# Nanobody variants against a bacterial HEPN domain-containing protein

Target, a bacterial HEPN domain-containing protein: MTSPLENLAGSSGPLSAEPPDKKEVAGLLRSGLARLADAHSDALSLESRFDLAYNAAHALSLAALRRAGYRARHRYIVFQVLPHTLGLGPEVWRVLAKAHDLRNLAEYEGHVEVDRRLVNDVIAACERVSDALER

Starting nanobody, numbered sequentially: DVQLVESGGGLVQAGGSLRLSCAASGFTFSDYNMYWGRQAPGKGREWVSGILDSNSSTAYASSVKGRFTISRDNAKNTLYLQMNNLKPEDTALYYCARRDYYPGRPPSIYWGQGTQVTVSS

The two are predicted to dock like this:
């Protein structure tokens, strides 16, 4: 059986095959977990908490992909392969993909009006990624 | 079938206002982030604004911030773009867009057919 990740690692696909690097994976886990912990701070602005939670989710999702022996060619793909790296459903990966798109629209201009619900949803999705990684 | 039908375009003088609407059908509108894009003659499409599936978080290109307001009415399956203080450089075909996400595939965009906005000086 060809895995879904292997099918995406073709010559023109969004992934490339690359053996895991234990130091890289450990660094991504450490960085992601630290950012996730910080994202819970009520002392920070909603924008800061959003940035922390989003980047935590990206680092942890990338760690899962790198541990599986693949490298992302694009930042977005780490979320959209979560069903295959960690068995996570659309209540997680779609939330993160939607947050990524809103962030990308504003990244060139910085005009995202972030509310508490968006922040809470990204934190919750990121916690699901963290929990799945520990298994 | 998924359909996105834009309306409300037209000819307007610089400084004027228009309100665009996008009627959505064939999918659960409240589950999707929605976007406006535009394409001026001879140019590529550019993103203008986006709004979360709730009505609470929005993003704008710098060229329209402060002049344009995106909103949605999930009960009516309708996306809106209020355009104020229009400039000739806002002349374009304006598209409603839904971003489609699939596990294991790059995201894609479902575009409406567009509504023309022409701003005369």
């Amino acid at each position: 059986m060809t895995s879904p990740l292997e099918n995406l690692a073709g010559s023109s696909g969004p992934l490339s095959a690359e053996p895991p690097d234990k130091k890289e994976v450990a660094g991504l886990l450490r960085s992601g977990l630290a950012r996730l912990a910080d994202a819970h701070s009520d002392a920070l602005s909603l924008e800061s908490r959003f940035d922390l939670a989003y980047n935590a989710a990206h680092a942890l999702s990338l760690a899962a992909l790198r541990r599986a022996g693949y490298r992302a060619r694009h930042r977005y793909i780490v979320f959209q392969v979560l069903p295959h790296t960690l068995g996570l459903g659309p209540e997680v990966w779609r939330v993160l993909a939607k947050a990524h798109d809103l962030r990308n629209l504003a990244e060139y201009e910085g005009h995202v009006e972030v509310d508490r619900r968006l922040v809470n949803d990204v934190i919750a999705a990121c916690e699901r990624v963290s929990d799945a990684l520990e298994r | 079938d998924v359909q996105l039908v834009e309306s409300g375009g037209g000819l307007v003088q610089a400084g004027g206002s228009l309100r665009l609407s996008c009627a959505a059908s064939g999918f659960t509108f409240s589950d999707y982030n929605m976007y406006w894009g535009r394409q001026a003659p001879g140019k590529g499409r550019e993103w203008v604004s986006g709004i979360l599936d709730s009505n609470s978080s929005t993003a704008y290109a710098s060229s329209v911030k402060g002049r344009f307001t995106i909103s949605r009415d999930n009960a009516k399956n309708t996306l809106y773009l209020q355009m104020n203080n229009l400039k000739p450089e806002d002349t374009a075909l304006y598209y409603c867009a839904r971003r489609d996400y699939y596990p294991g595939r790059p995201p894609s965009i479902y575009w409406g057919q567009g509504t023309q906005v022409t701003v005369s000086s």

All structures and binding effects here were computed rather than measured, and may be mistaken.

## Round 1: S54Y

Ser54, in the binder's CDR2, grazed target Arg117. With tyrosine there, predicted affinity fell, and the start remained the parent sequence. No reliable pose emerged; the ring may have been too bulky for this spot.

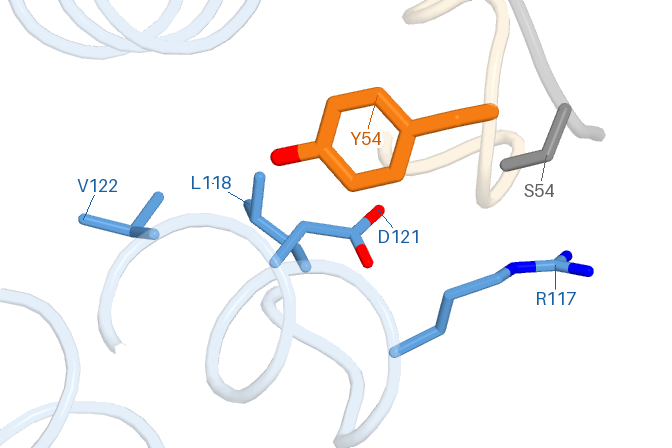
S54Y overlaid on the parent pose near target Arg117 and Leu118, with the old side chain gray, the new one orange and target residues blue. Dashes in these pictures mark polar contacts in a single prediction; the text goes by what most predictions agree on, which may be fewer bonds.

## Round 2: N33Q+S54G

Asn33 in CDR1 lay against target Lys98 and hydrogen-bonded to its backbone, while Ser54 brushed target Arg117. The pair scored above the parent sequence and replaced it. Gln33 kept both interactions, and Gly54 made no lasting contact. Binder Asp53 lost its salt bridge to target Lys98, and binder Pro107 left target Tyr76. The contacts did not explain the gain, and neither mutation could be credited alone.

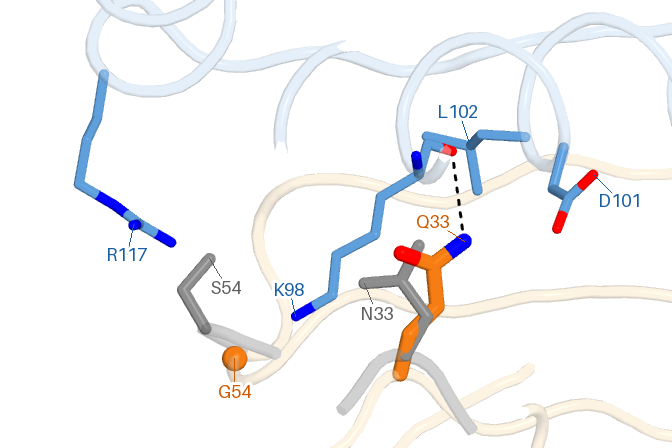
N33Q+S54G with target Lys98, Asp101, Leu102 and Arg117.

## Round 3: S56G

Ser56 in CDR2 rested against target Asp115. Glycine was predicted to weaken binding and was dropped. That contact disappeared, as did the hydrogen bond from binder Gln33 to target Lys98, although binder Asp53 regained its salt bridge. Extra loop flexibility may have outweighed the contacts gained elsewhere.

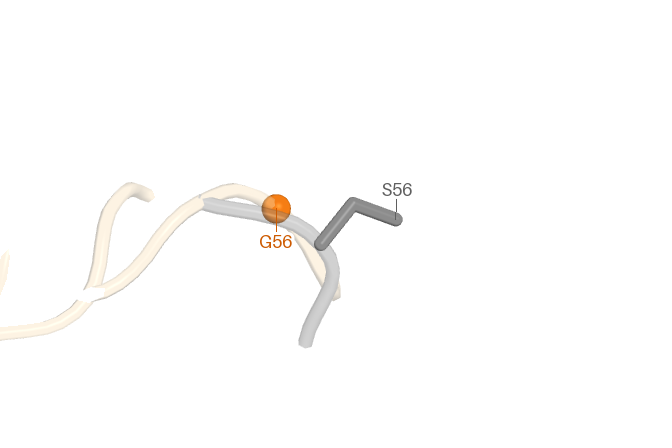
S56G with the old binder overlaid on the new pose and no target residue close enough to draw.

## Round 4: P103N

Pro103 in CDR3 sat against target Trp93. The asparagine variant scored far below the parent sequence and was discarded. It could not be placed with confidence. A flexible, polar residue was probably a poor substitute for a rigid, nonpolar ring beside tryptophan.

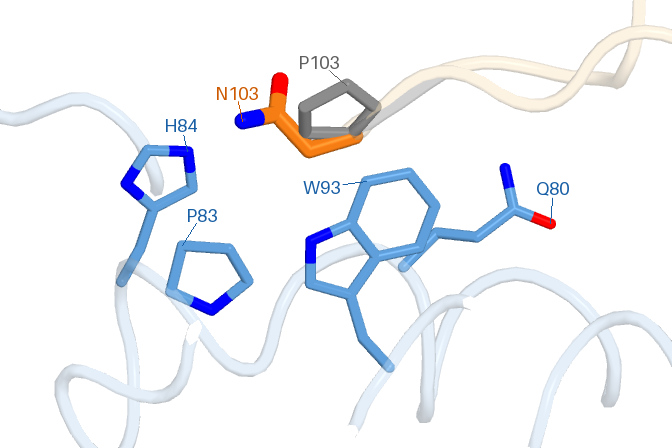
P103N with target Gln80, Pro83, His84 and Trp93.

## Round 5: Y102G

Tyr102 in CDR3 hydrogen-bonded through its backbone to target Gln80. Predicted affinity fell with glycine, so tyrosine stayed. Gly102 only skimmed target Gln80 and Trp93, suggesting that a side chain here helped hold the backbone in its bonding position.

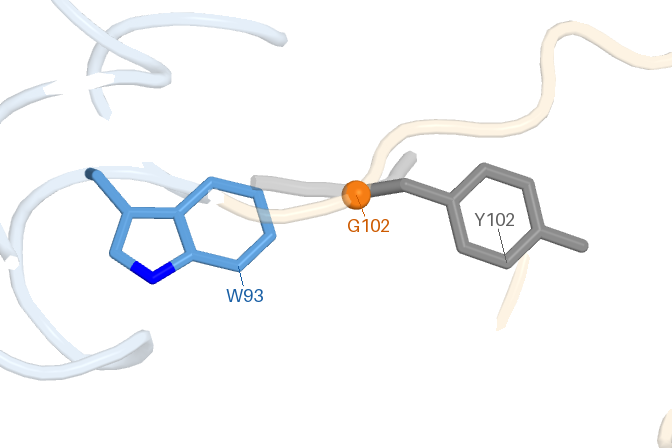
Y102G beside target Trp93.

## Round 6: P107Y

Pro107 in CDR3 made glancing contact with target Gln80 and Asp101. Tyrosine was inferior by the score and was not kept. It found no stable partner, although binder Tyr35 and Arg99 gained contacts with target Asp101. Losing proline's restraint on the loop may have cost more than these supplied.

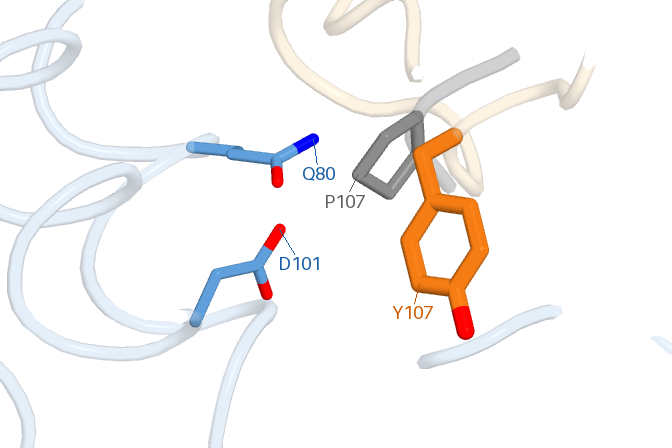
P107Y with target Gln80 and Asp101.

## Round 7: L52N

Leu52 in CDR2 nestled against target Leu102 and Leu118. Asparagine was predicted to weaken binding greatly, and leucine stayed. The variant had no dependable pose, plausibly because an amide could neither fill this hydrophobic patch nor satisfy its hydrogen bonds there.

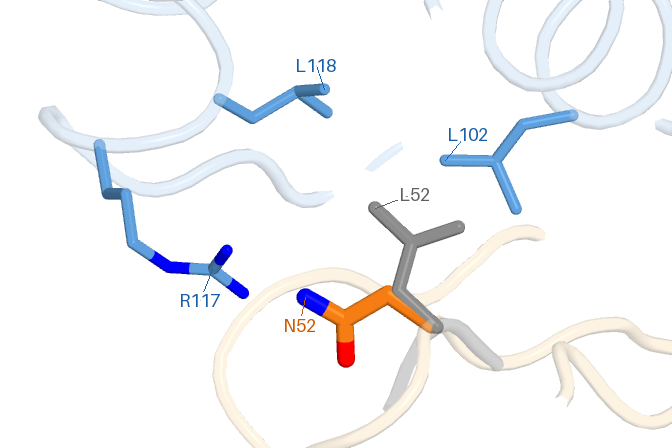
L52N overlaid on the parent pose, with target Leu102, Arg117 and Leu118.

## Round 8: N55T

Asn55 in CDR2 had no consistent contact with the target. Predicted affinity rose with threonine, making this the parent sequence. Thr55 also lacked a consistent contact, but the salt bridge from binder Asp53 to target Lys98 returned. The branched side chain may have acted indirectly by shaping the loop.

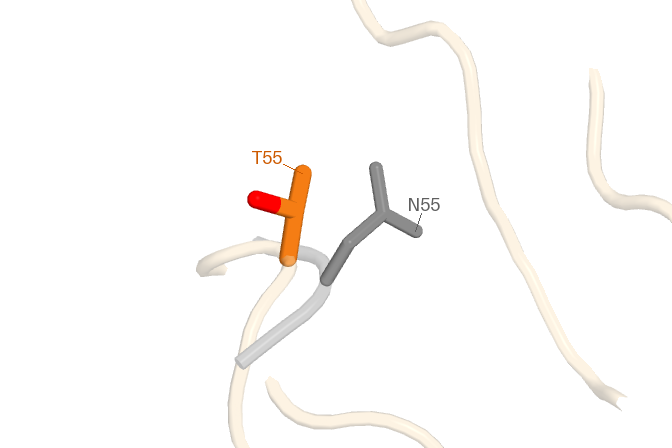
N55T, with no target residue near enough to show.

## Round 9: R105Y

Arg105 in CDR3 used its backbone to hydrogen-bond to target Gln80. Tyrosine scored about level with the parent sequence and was not adopted. The bond persisted, consistent with a contact that depended little on the side chain.

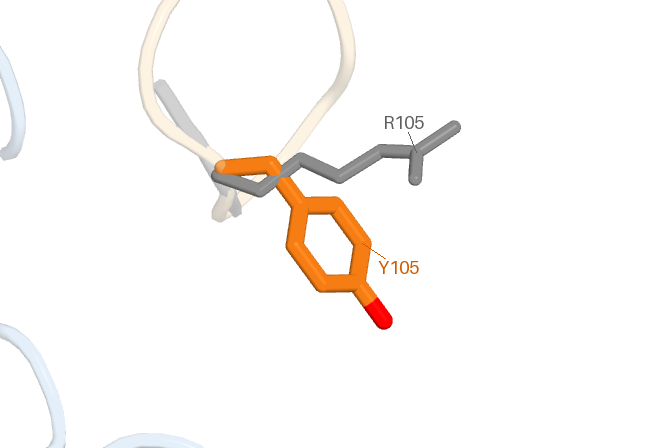
R105Y, with no target residue within drawing distance.

## Round 10: Q33S

Gln33 in CDR1 leaned on target Lys98 and bonded to its backbone. With serine, predicted affinity rose sharply, and the variant became the parent sequence. Ser33 only brushed target Arg94 and Lys98. However, the backbone of binder Asp31 now bonded to Arg94, while binder Asp53 added a salt bridge to Arg94 and a backbone hydrogen bond to Lys98. The smaller residue probably made room for its neighbors to engage these basic side chains.

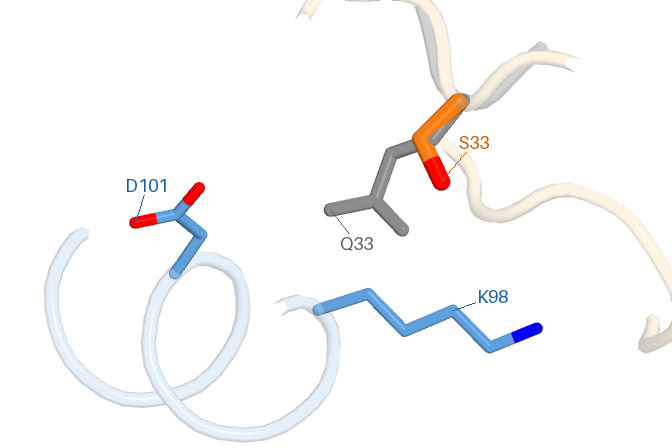
Q33S with target Lys98 and Asp101.

## Round 11: S33D+R105E

Binder Ser33 lightly touched target Arg94 and Lys98, and the backbone of binder Arg105 bonded to target Gln80. The acidic pair scored below the parent sequence and was dropped. Glu105 kept the bond and Asp33 formed a salt bridge with Lys98, but binder Asp31 and Asp53 lost their bonds to Arg94. The new bridge may have disrupted a better network, though neither mutation was tested alone.

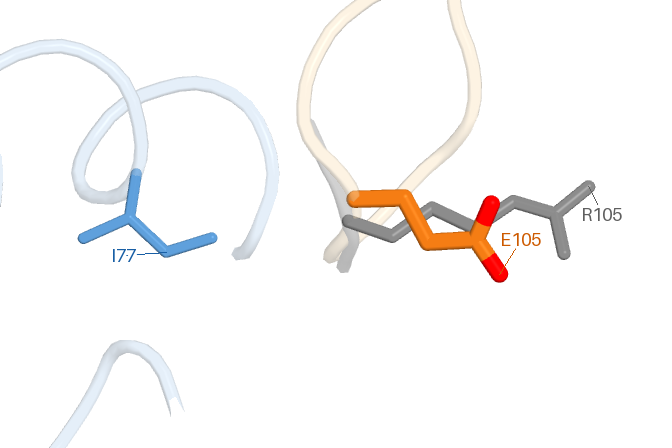
R105E beside target Ile77.

## Round 12: Y102F

Binder Tyr102 still held target Gln80 through its backbone. Phenylalanine left predicted affinity essentially unchanged, and tyrosine stayed. The bond survived, which, set against the glycine result, suggested that the ring mattered more than the hydroxyl.

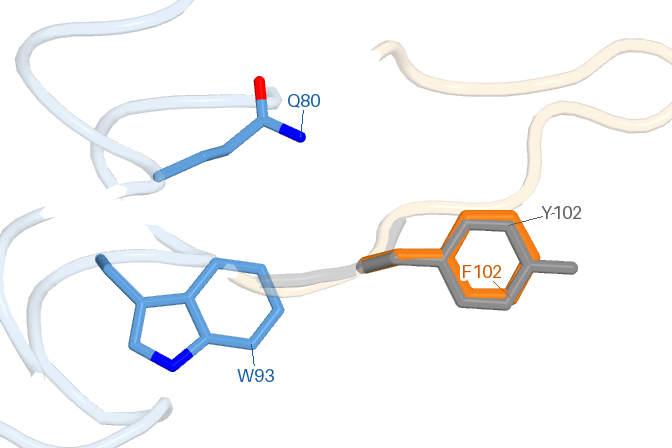
Y102F with target Gln80 and Trp93.

## Round 13: S57K+P107R

Ser57 in CDR2 hydrogen-bonded to the backbone and side chain of target Asp115 and touched target Leu118; binder Pro107 lay against target Tyr76. The double mutant was far inferior by the score and was discarded. No trustworthy pose was obtained. Long, charged side chains could have crowded either site, and their effects could not be separated.

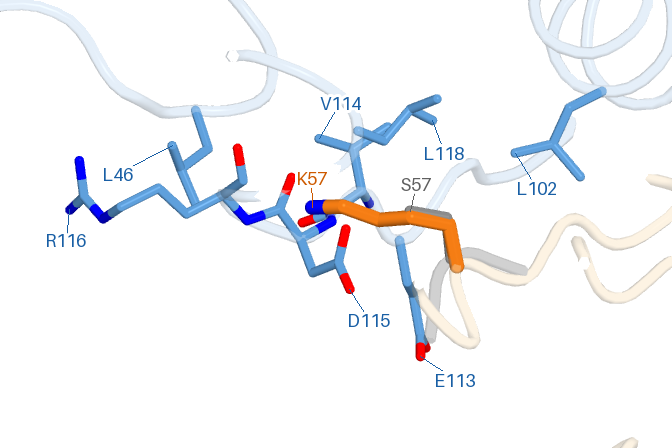
S57K overlaid on the parent pose, near target Glu113, Asp115 and Leu118.

## Round 14: Y35R+T58S

Tyr35 in CDR1 contacted target Leu105, while Thr58 in CDR2 bonded to target Glu113 through both backbone and side chain. The variant roughly tied with the parent sequence, which was retained. Arg35 still touched Leu105 and added a salt bridge and hydrogen bond to target Asp101. Ser58 kept only the backbone pairing, and binder Tyr101 left target Trp93, so gains and losses may have canceled.

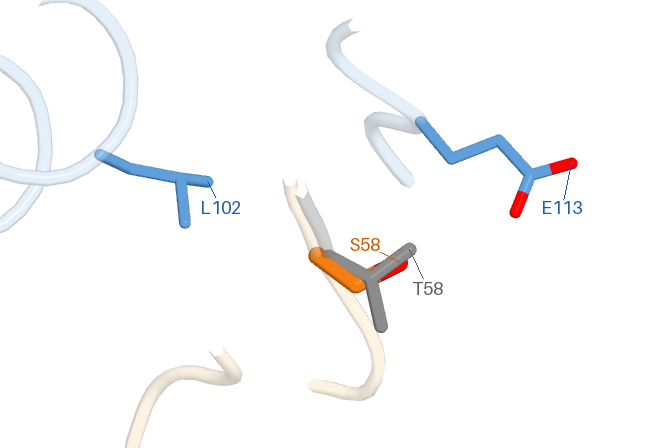
T58S with target Leu102 and Glu113.

## Round 15: S56R+P103L

The backbone of binder Ser56 bonded to target Asp115, and binder Pro103 rested on target Trp93. Together the mutations were predicted to weaken binding and were not kept. Both contacts survived and Leu103 also reached target Pro83, but binder Asp31 and Asp53 lost their bonds to target Arg94. That loss may explain the decline, with either mutation a possible cause.

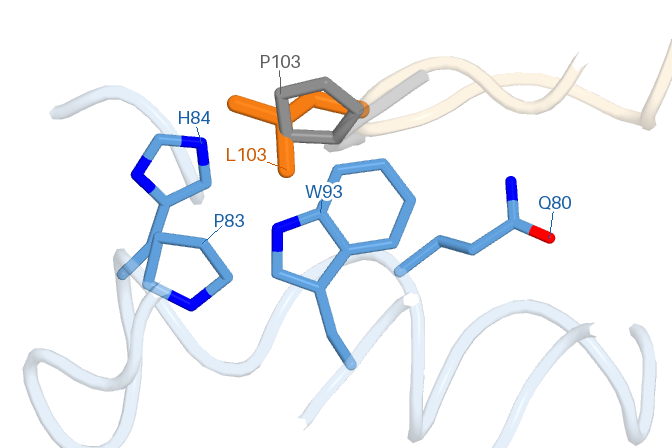
P103L with target Gln80, Pro83, His84 and Trp93.

## Round 16: G104D+R105Q

Gly104 and Arg105 in CDR3 both made backbone hydrogen bonds to target Gln80. Predicted affinity held steady, and the parent sequence stood. Both bonds remained, while Asp104 touched target Leu8 and hydrogen-bonded to target His84. The cost of stripping water from aspartate may have offset these additions.

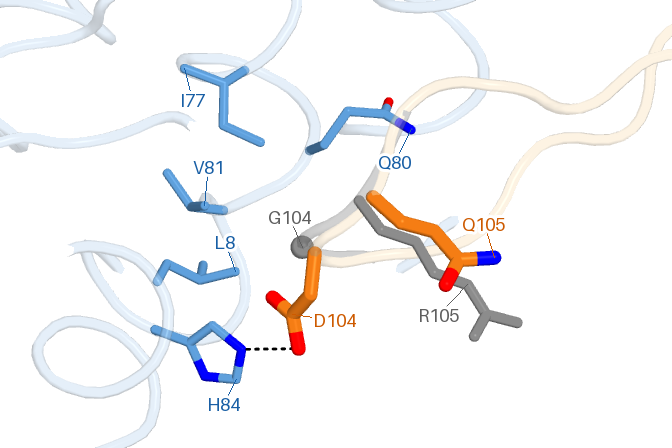
G104D+R105Q near target Leu8, Gln80 and His84.

## Round 17: R105Q

Binder Arg105, whose backbone bonded to target Gln80, was changed alone. Glutamine was comparable by the score and was not carried forward. The bond again persisted, and the result implied that G104D had also been roughly neutral.

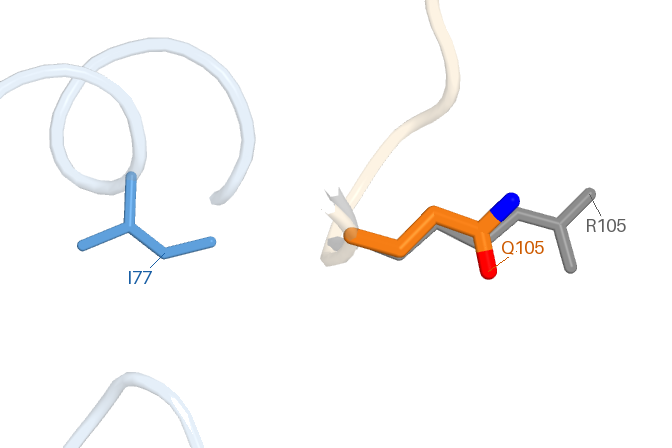
R105Q beside target Ile77.

## N33S+S54G+N55T

The best design came from round 10 and scored far above the start, with a confidently modelled interface.

Its sequence: DVQLVESGGGLVQAGGSLRLSCAASGFTFSDYSMYWGRQAPGKGREWVSGILDGTSSTAYASSVKGRFTISRDNAKNTLYLQMNNLKPEDTALYYCARRDYYPGRPPSIYWGQGTQVTVSS

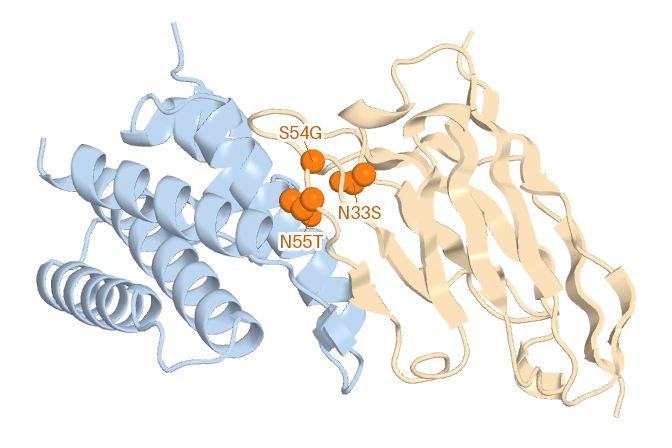
The final complex, with the target pale blue, the binder pale orange and side chains that differ from the start as orange spheres.

## What the predictions favored

The predictions favored nonpolar cover for the target's helical leucines: binder Leu52 against Leu102 and Leu118, and binder Tyr35, Trp47 and Ala59 against Leu105. Nearby, the small hydroxyl residues Ser57 and Thr58 bonded to target Asp115 and Glu113. Serine was preferred at binder position 33, apparently letting Asp31 and Asp53 engage the basic patch of target Arg94 and Lys98. Threonine was preferred at 55, and in the final model it touched target Arg117 and Leu118.

In CDR3, Arg99 paired with target Asp101, and Tyr101 lay along the target helix from Trp93 to Asp101. The binder backbone from 102 to 105 held target Gln80, with an aromatic ring favored at 102 and tyrosine or glutamine tolerated at 105. Binder Pro103 met target Trp93, while Pro106 and Pro107 met target Tyr76.

The predictions argued most strongly against asparagine at binder position 52 or 103 and the S57K+P107R pair, and also against glycine at 56 or 102 and tyrosine at 54 or 107. Variants that added contacts but gave up the bonds to target Arg94 scored lower as well.